# Fitting an antibody to a Sphingomonadales toxin

The target, a toxin from Sphingomonadales, offers a site made of helices, strands and loops in which aromatic side chains lie among amides and charged groups. An antibody Fv must cover the rings while finding hydrogen-bond partners for the polar atoms it shields from water. All structures and binding effects here are inferred by computation, not observed in experiments.

Target sequence: MRSITVRPAAEADIDNAADYTIEQWGIEQARHYIGDIRRAIERLAMDGLRHPEETDVLPGLRRARSGHHFIFYLIDDEQVDVIRVLHERRDATRQLKG

Starting Fv: VH: EVQLVQSGAEVKKPGASVKVSCKASGYTFNSRWVYWVRQAPGQGLEWIGEINTKSDTTNFNEKFKSRATLTVDTSTSTAYLELSSLRSEDTAVYYCARGVVDNYWGQGTLVTVSS VL: DIQMTQSPSSLSASVGDRVTITCKASQNIKSFVAWFQQKPGKAPKGLIYSASKLHSGVPSRFSGSGSGTDFTLTISSLQPEDFATYYCQQKHFYVATFGQGTKVEIK

The predicted pose of the binder on its target:
Amino acid sequence: MRSITVRPAAEADIDNAADYTIEQWGIEQARHYIGDIRRAIERLAMDGLRHPEETDVLPGLRRARSGHHFIFYLIDDEQVDVIRVLHERRDATRQLKG
Amino acid sequence: EVQLVQSGAEVKKPGASVKVSCKASGYTFNSRWVYWVRQAPGQGLEWIGEINTKSDTTNFNEKFKSRATLTVDTSTSTAYLELSSLRSEDTAVYYCARGVVDNYWGQGTLVTVSS
Amino acid sequence: DIQMTQSPSSLSASVGDRVTITCKASQNIKSFVAWFQQKPGKAPKGLIYSASKLHSGVPSRFSGSGSGTDFTLTISSLQPEDFATYYCQQKHFYVATFGQGTKVEIK
């Protein structure tokens, strides 16, 4: 089973999504939504190679959807490296090529 | 008592800009987001965009993104919507509101765009 | 872009009637739904948030249900002050969409 590393920038992305949901809908909605994102990240250890590559953004980069967020990550035989967690309306090229 | 008080009605010509204010008074809210909604005569509600009162981060309905500017003056607890390049279809009542859980709405500002 | 389709567009009802209004989302929005009441010349007023949670001060005759794509607002016994237009709204991160509204009129 692959290990999972969530980069500081991806952790900040998740925190921002949580804060937004808390502010708009309250803490219970936020717990449910963020919980779904965390579970989707955990599943990548087993099925992360099933998601399509986004090579125009970064070589080897893949994305997985959770709700209206995309989890952007790199994967090899031993590990998953979660780079960003971005809302589907955000421009991934601008956010990742910074 | 929490209130959102908006600026008065405006009459504008096509191509002009309008700036609507929304002043918050009363106790401090948990919500840091102010959003704007408009309603053309006889029509439904249309969401324009939102701004975070602390970070100035904005999110827009794509329809308005190129013409709308949202700002906040924290010293006066006032949010602003500026809409440029006005057209007759921009004639509407413009509302400010806080986040969904807060349930606070301004009284509305009628903007009329006519020759 | 998430569409919210409300039905009916209007209805006529009598005081005491049970009224049901539905909203369908074009994609799964979980419970990120609110319901609003608007009377002529007035700002909207929130009734329900998170699909089923009643705002403070809203009479218990109002209730909301649903999850995913299908949502319902119910008024169990219509009162004279309930004749208004009702809107559903989704706000599933960063963009909100309103339904087109349902006008509830006196029969």
């Amino acid at each position: 089973m692959r290990s999972i590393t969530v980069r500081p920038a991806a952790e900040a992305d998740i925190d921002n999504a949580a804060d937004y949901t808390i502010e708009q809908w309250g803490i219970e909605q936020a717990r449910h939504y963020i919980g779904d994102i965390r579970r989707a990240i955990e599943r990548l250890a087993m099925d992360g190679l099933r998601h399509p590559e986004e090579t125009d953004v970064l070589p080897g980069l893949r994305r997985a959807r959770s709700g209206h967020h995309f989890i952007f990550y790199l994967i090899d035989d031993e590990q998953v490296d979660v780079i960003r967690v971005l809302h589907e309306r955000r421009d991934a090229t601008r956010q990742l090529k910074g | 008592e929490v209130q959102l008080v908006q600026s008065g009605a405006e009459v504008k010509k096509p191509g002009a800009s309008v700036k609507v204010s929304c002043k918050a008074s009363g106790y401090t809210f948990n919500s840091r987001w102010v959003y704007w909604v408009r309603q053309a005569p006889g029509q439904g509600l249309e969401w324009i965009g939102e701004i975070n009162t602390k970070s100035d981060t904005t999110n827009f309905n794509e329809k308005f993104k190129s013409r709308a500017t949202l700002t906040v003056d924290t010293s006066t607890s006032t949010a602003y919507l500026e809409l440029s390049s006005l057209r007759s279809e921009d004639t509407a009542v413009y509302y400010c509101a806080r986040g969904v859980v807060d349930n606070y709405w301004g009284q509305g500002t009628l903007v009329t765009v006519s020759s | 872009d998430i569409q919210m389709t409300q039905s009916p567009s209007s209805l006529s009802a009598s005081v005491g009637d049970r009224v049901t209004i539905t909203c369908k989302a074009s994609q799964n929005i979980k419970s990120f739904v609110a319901w609003f009441q608007q009377k002529p010349g007035k700002a909207p007023k929130g009734l329900i948030y998170s699909a089923s949670k009643l705002h403070s001060g809203v009479p218990s005759r109002f209730s909301g249900s649903g999850s995913g794509t299908d949502f319902t607002l119910t008024i169990s016994s219509l009162q004279p002050e309930d004749f208004a237009t009702y809107y559903c709204q989704q706000k599933h991160f960063y963009v909100a969409t309103f339904g087109q509204g349902t006008k509830v009129e006196i029969k």

The prefixes H: and L: mark the antibody's heavy and light chains, each numbered sequentially. Unprefixed residues, such as the histidine H68, belong to the target. Each variant is built on and compared with the current lead, initially the starting Fv.

## L:F32Y + L:Y94H

L:F32 lies against T21, W25, Q29 and Y33. L:Y94 contacts Y20 and H87, and its backbone hydrogen-bonds to Y20. If the binder takes on both mutations, its engagement will likely be impaired. No reliable pose emerges. Either more polar ring could be responsible, and neither is kept.

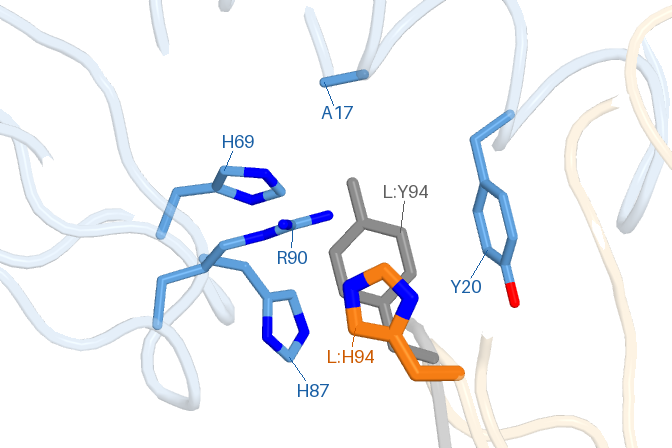
L:Y94H near Y20, H87 and R90, with the old side chain gray, the new one orange and target residues blue. Here and below, any dashes link polar atoms that lie close in one sampled model; the discussion ignores those that don't recur across predictions.

## H:G99P + H:V101Q + L:S31N + L:S50G

In CDR-H3, H:G99 grazes Q24, while H:V101 rests on W25 and forms a backbone hydrogen bond with Q24. The L:S31 backbone bonds to Q29, and L:S50 brushes W25 and Q29. The variant's predicted grip tightens, making it the current lead.

H:P99 and H:Q101 both press against Q24, and H:Y35 gains a hydrogen bond to it. H:Q101 retains the W25 contact and bonds to the backbone of I22, E23 and G26, while L:N31 adds a second bond to Q29. The new amides plausibly satisfy polar groups, though no single mutation can be credited.

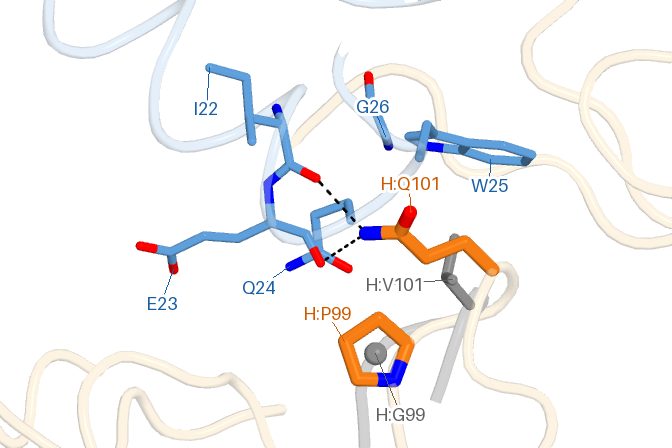
H:V101Q and H:G99P beside target residues I22 through G26.

## H:N52G + L:Y94N

H:N52 only skims E23, whereas L:Y94 lies against Y20 and H87. Affinity is estimated to be far lower than that of the current lead. With no dependable pose, the cause is uncertain: losing the ring or making CDR-H2 more flexible could each contribute.

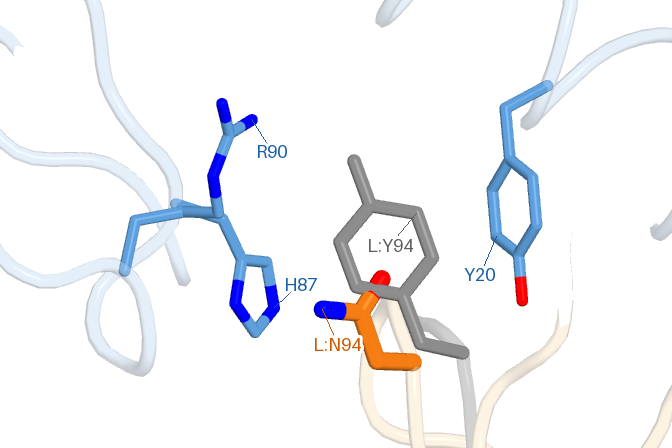
L:Y94N with Y20, H87 and R90.

## H:W33F + L:I29V + L:G50S + L:F93K

H:W33 contacts Y20, E23 and Q24 and hydrogen-bonds to E23. L:F93 nestles among A17, Y20, Y33, H69 and H87. L:I29 grazes H68, and L:G50 grazes W25 and Q29. Together the mutations greatly weaken predicted binding, and no pose can be trusted. Placing lysine's charge among rings is a plausible cost, as is losing tryptophan's hydrogen-bond donor.

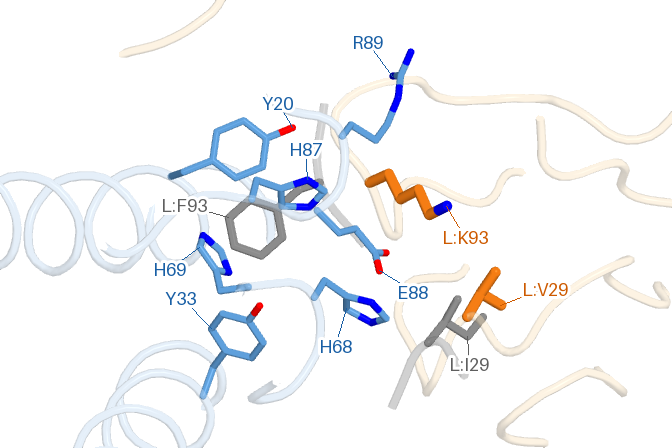
L:F93K and L:I29V with Y20, Y33, H68, H69 and H87.

## L:F93I

Here only the phenylalanine in that ring-lined pocket changes. With isoleucine in its place, engagement will likely be severely impaired. Again the pose is unresolved, but hydrophobicity alone appears insufficient: a branched chain probably cannot reproduce the ring's reach and flat face.

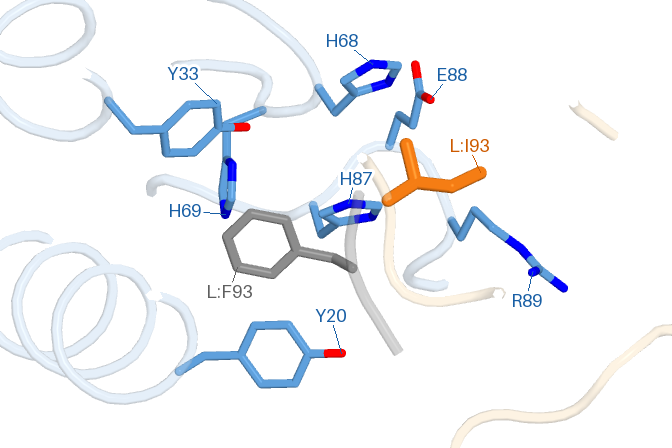
L:F93I among Y20, Y33, H69 and H87.

## L:Y49F

The framework residue L:Y49 rests on W25. The variant's modelled grip neither tightens nor loosens appreciably. Phenylalanine makes the same contact, suggesting that the hydroxyl adds little. The current lead keeps tyrosine.

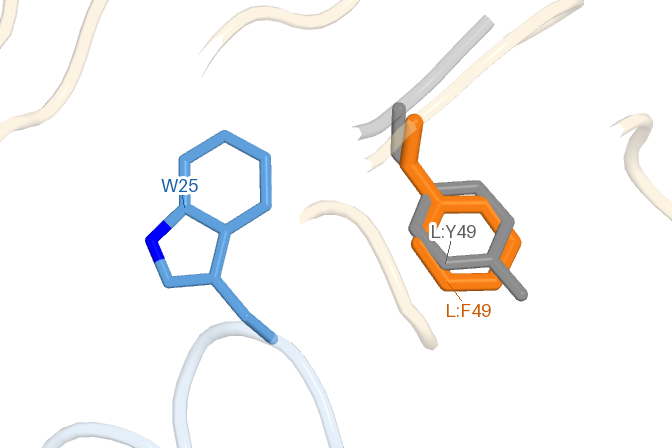
L:Y49F beside W25.

## L:K53S + L:Y94G

L:K53 in CDR-L2 forms a salt bridge with E28, and L:Y94 covers Y20 and H87. Estimated affinity falls below that of the current lead. Serine finds no lasting partner, and glycine keeps only the backbone bond to Y20. New contacts between L:H92 and H87 apparently cannot offset the lost charge pair and ring.

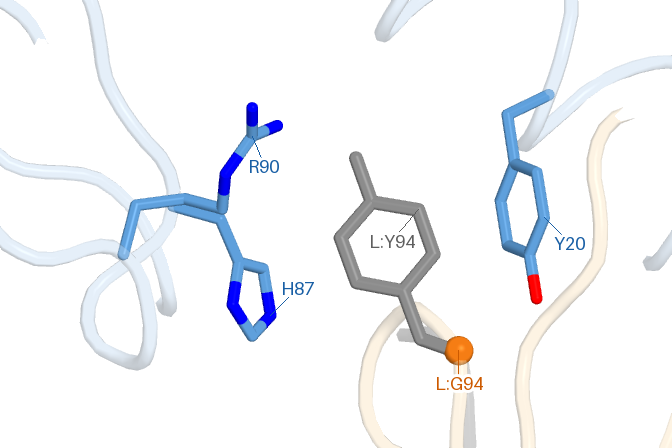
L:Y94G with Y20, H87 and R90.

## L:N28D

L:N28 in CDR-L1 hydrogen-bonds to H68 through its backbone. The mutation has essentially no effect on predicted binding and is not kept. Aspartate retains the bond, as suits an interaction that needs no particular side chain.

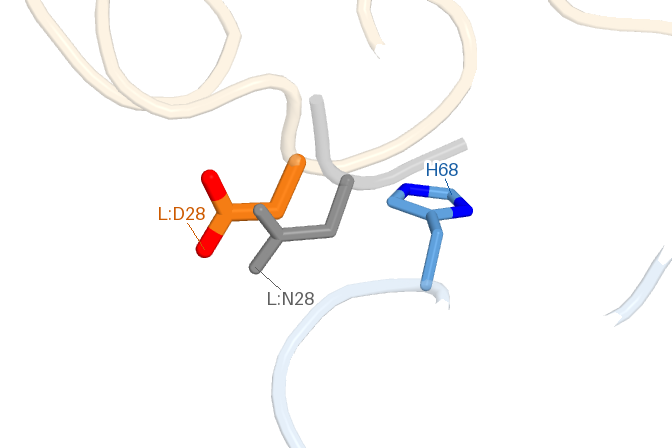
L:N28D beside H68.

## L:N28S + L:H92Q

L:N28 supplies that backbone bond, while L:H92 in CDR-L3 leans on Y33 and H68. If the binder adopts this pair, engagement will likely be enhanced, and the variant becomes the current lead. L:S28 preserves the bond, L:Q92 contacts H68 but leaves Y33, and L:Y94 now reaches R90. A flexible amide may fit here more easily than a ring, but the contacts do not clearly explain the gain.

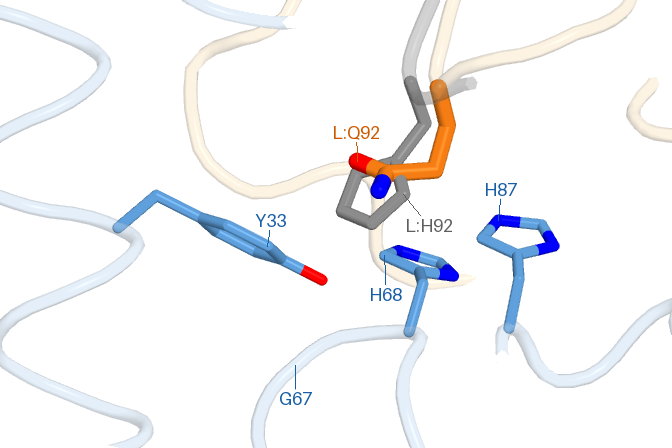
L:H92Q with Y33, G67, H68 and H87.

## H:N30Q + L:S28Y + L:V33I + L:F93M

H:N30 has no steady contact, L:S28 bonds to H68 through its backbone, L:V33 grazes W25, and L:F93 fills its pocket. The predicted grip loosens. H:Q30 and L:I33 remain peripheral, and L:Y28 loses the bond. L:M93 reaches four of the five pocket residues but misses Y33, as L:K30 now also does. Methionine may be an incomplete stand-in for the ring, although the other mutations cloud that reading.

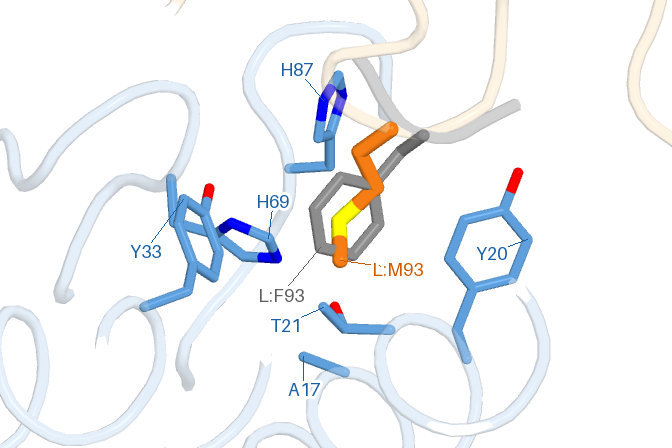
L:F93M with A17, Y20, T21, Y33, H69 and H87.

## H:V100F

H:V100 sits against W25. The variant's affinity is estimated to be lower than the current lead's. Phenylalanine still contacts W25, but H:Y35 and H:Q101 both lose hold of Q24. The extra bulk probably displaces its neighbours.

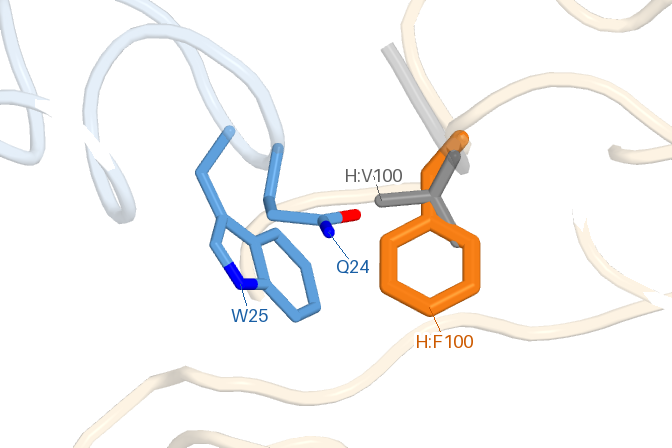
H:V100F beside Q24 and W25.

## H:P99G + L:K30S

H:P99 presses on Q24, while L:K30 lies along Y33 and forms a salt bridge with D36. The pair weakens computed binding. L:S30 merely brushes H68, and H:G99 makes no steady contact. H:Q101 also loses its Q24 contact and its bonds to the I22 and E23 backbone, hinting at a looser CDR-H3.

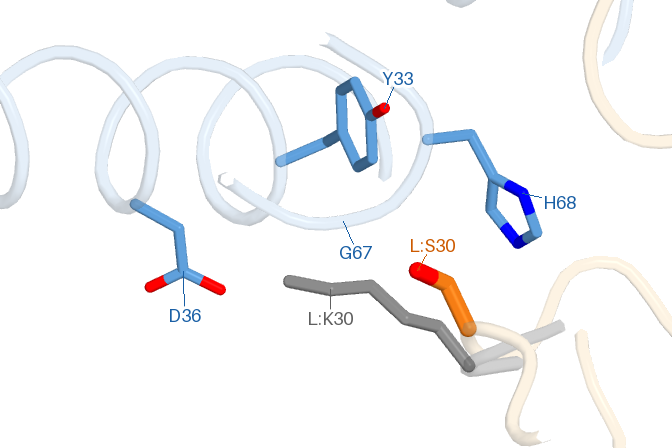
L:K30S with Y33, D36, G67 and H68.

## L:K30S

The lysine that contacts Y33 and D36 is now replaced alone. With this mutation, engagement will likely be enhanced, and the variant becomes the current lead.

L:S30 hydrogen-bonds to H68, L:F32 gains contact with H68, and L:Q92 bonds to H87 and E88, though L:F93 leaves A17. The small side chain seems to let the light chain settle around the histidines, outweighing the salt bridge. The comparison also assigns the previous variant's loss to H:P99G.

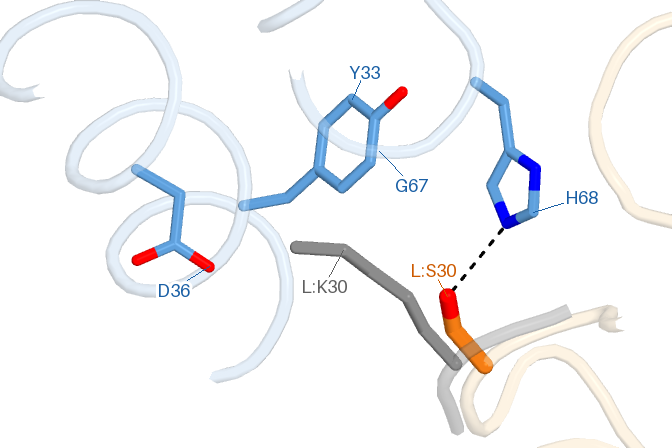
L:K30S on its own, with Y33, D36, G67 and H68.

## H:P99N + L:S28R + L:I29L + L:S30N

H:P99 contacts Q24, L:S28 and L:I29 skim H68, and L:S30 hydrogen-bonds to it. The variant's modelled grip loosens. H:N99 keeps the Q24 contact and bonds to the E23 backbone, the L:R28 backbone bonds to H68, and L:L29 stays marginal. However, L:N30 trades H68 for Y33, and the bonds from H:Y35 to Q24 and L:K91 to Y20 disappear. The new bonds apparently do not repay these losses.

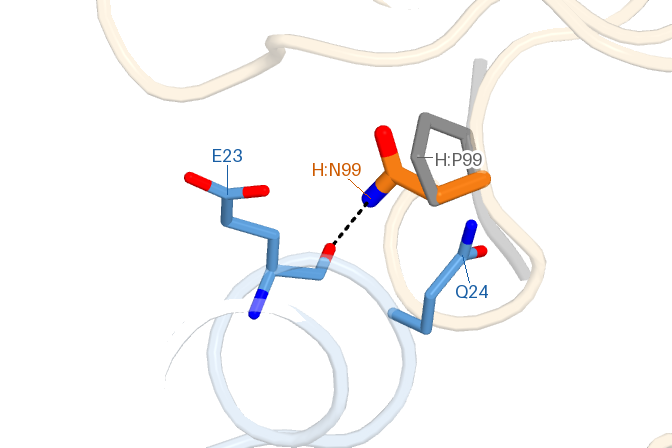
H:P99N beside E23 and Q24.

## L:S28V

L:S28 makes only glancing contact with H68. Affinity is estimated to be close to that of the current lead, which stands. Valine is equally peripheral, and nearby changes seem to cancel: L:I29 gains contact with H68, L:F32 loses it, and L:S30 bonds to it through the backbone instead.

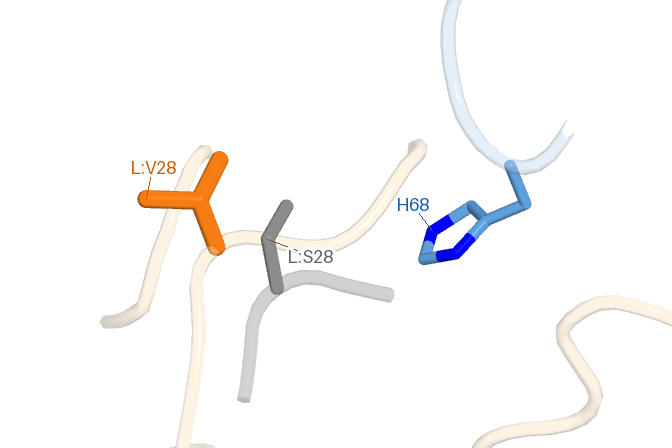
L:S28V beside H68.

## L:Q92Y

L:Q92 rests on H68 and hydrogen-bonds to H68, H87 and E88. The mutation sharply weakens predicted binding. Tyrosine still touches H68 but offers only a backbone bond to H87, while L:S30 and L:F32 lose their hold on H68. The large ring probably crowds a space suited to a slender amide.

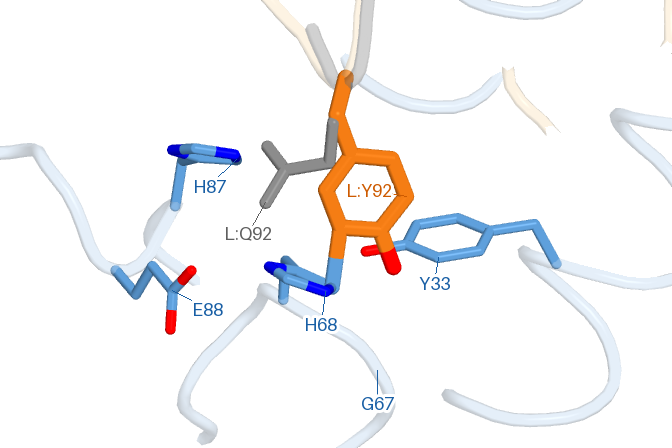
L:Q92Y with Y33, H68, H87 and E88.

## L:Y49F with L:Q92 and L:S30 in place

L:Y49 still lies against W25 in the current lead. If the binder takes on phenylalanine, engagement will likely be preserved. The ring contact persists, H:R32 gains a salt bridge with E23, and H:Q101 loses its bond to G26. The hydroxyl again seems dispensable, and the mutation is not adopted.

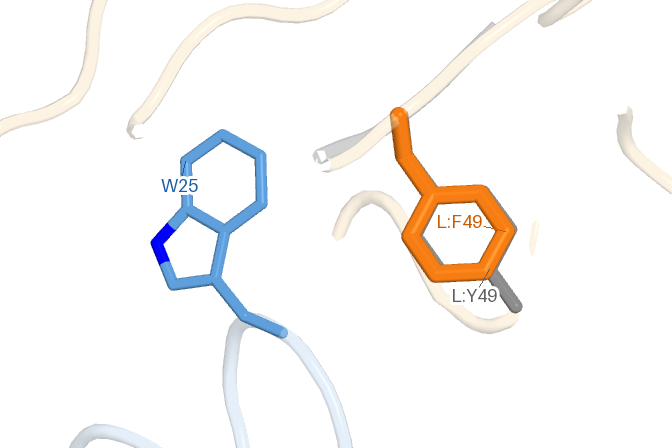
L:Y49F next to W25.

## H:Q101P + L:S30D + L:V33L + L:Q92Y

H:Q101 contacts W25 and bonds to the G26 backbone, L:S30 bonds to H68, L:V33 grazes W25, and L:Q92 links H68, H87 and E88. The predicted grip loosens greatly. H:P101 touches Q24 and W25, L:D30 skims H32 and Y33, L:L33 stays marginal, and L:Y92 merely rests on H68. All the hydrogen bonds from the replaced residues vanish, though L:Q92Y, already costly alone, may account for much of the loss.

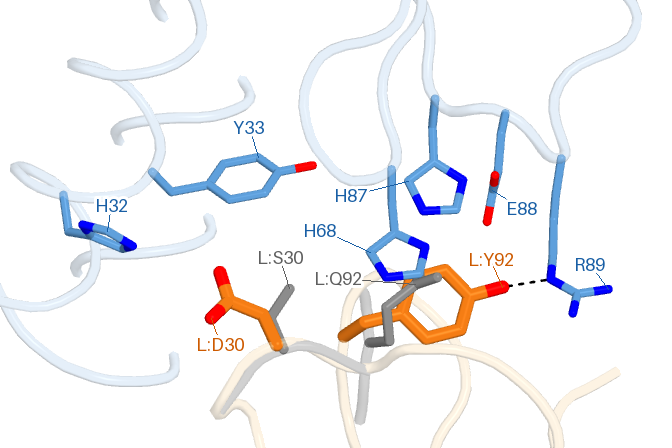
L:Q92Y and L:S30D with H32, Y33, H68, H87 and E88.

## What the target asks of a binder

The best design carries H:G99P + H:V101Q + L:N28S + L:K30S + L:S31N + L:S50G + L:H92Q. Its predicted binding is far better than the starting Fv's, with moderate confidence in the modelled interface.

Final Fv: VH: EVQLVQSGAEVKKPGASVKVSCKASGYTFNSRWVYWVRQAPGQGLEWIGEINTKSDTTNFNEKFKSRATLTVDTSTSTAYLELSSLRSEDTAVYYCARPVQDNYWGQGTLVTVSS VL: DIQMTQSPSSLSASVGDRVTITCKASQSISNFVAWFQQKPGKAPKGLIYGASKLHSGVPSRFSGSGSGTDFTLTISSLQPEDFATYYCQQKQFYVATFGQGTKVEIK

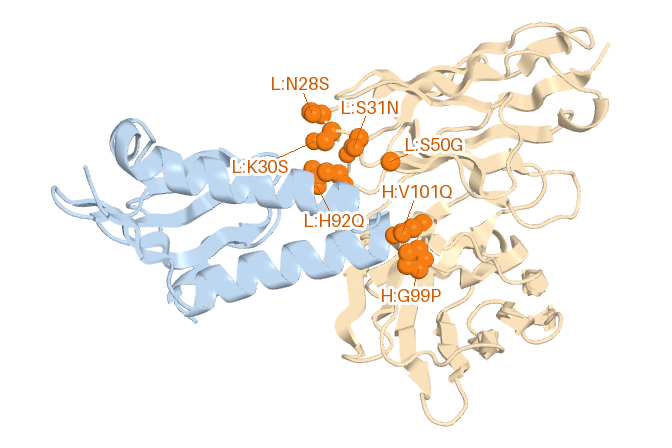
The whole final complex, with the target pale blue, the binder pale orange and side chains that differ from the start as orange spheres.

The predictions favor phenylalanine at L:93, among Y20, Y33, H69 and H87. They also support retaining the aromatics L:Y94, L:F32 and H:W33, although these are changed only in combinations. Around H68, H87 and E88, they favor modestly sized polar residues: serine at L:30 and glutamine at L:92.

Along Q24 and W25, the preferred CDR-H3 has proline at H:99, compact valine at H:100 and glutamine at H:101 reaching the target backbone. H:Y35 and H:E50 add hydrogen bonds to Q24, and L:N31 bonds to Q29. L:28 tolerates several small side chains, and L:49 accepts tyrosine or phenylalanine.

The predictions argue against a branched aliphatic at L:93, bulky rings at L:92 or H:100, and glycine at H:99. They also caution against keeping a salt bridge for its own sake, since serine at L:30 is expected to serve better than the lysine that pairs with D36.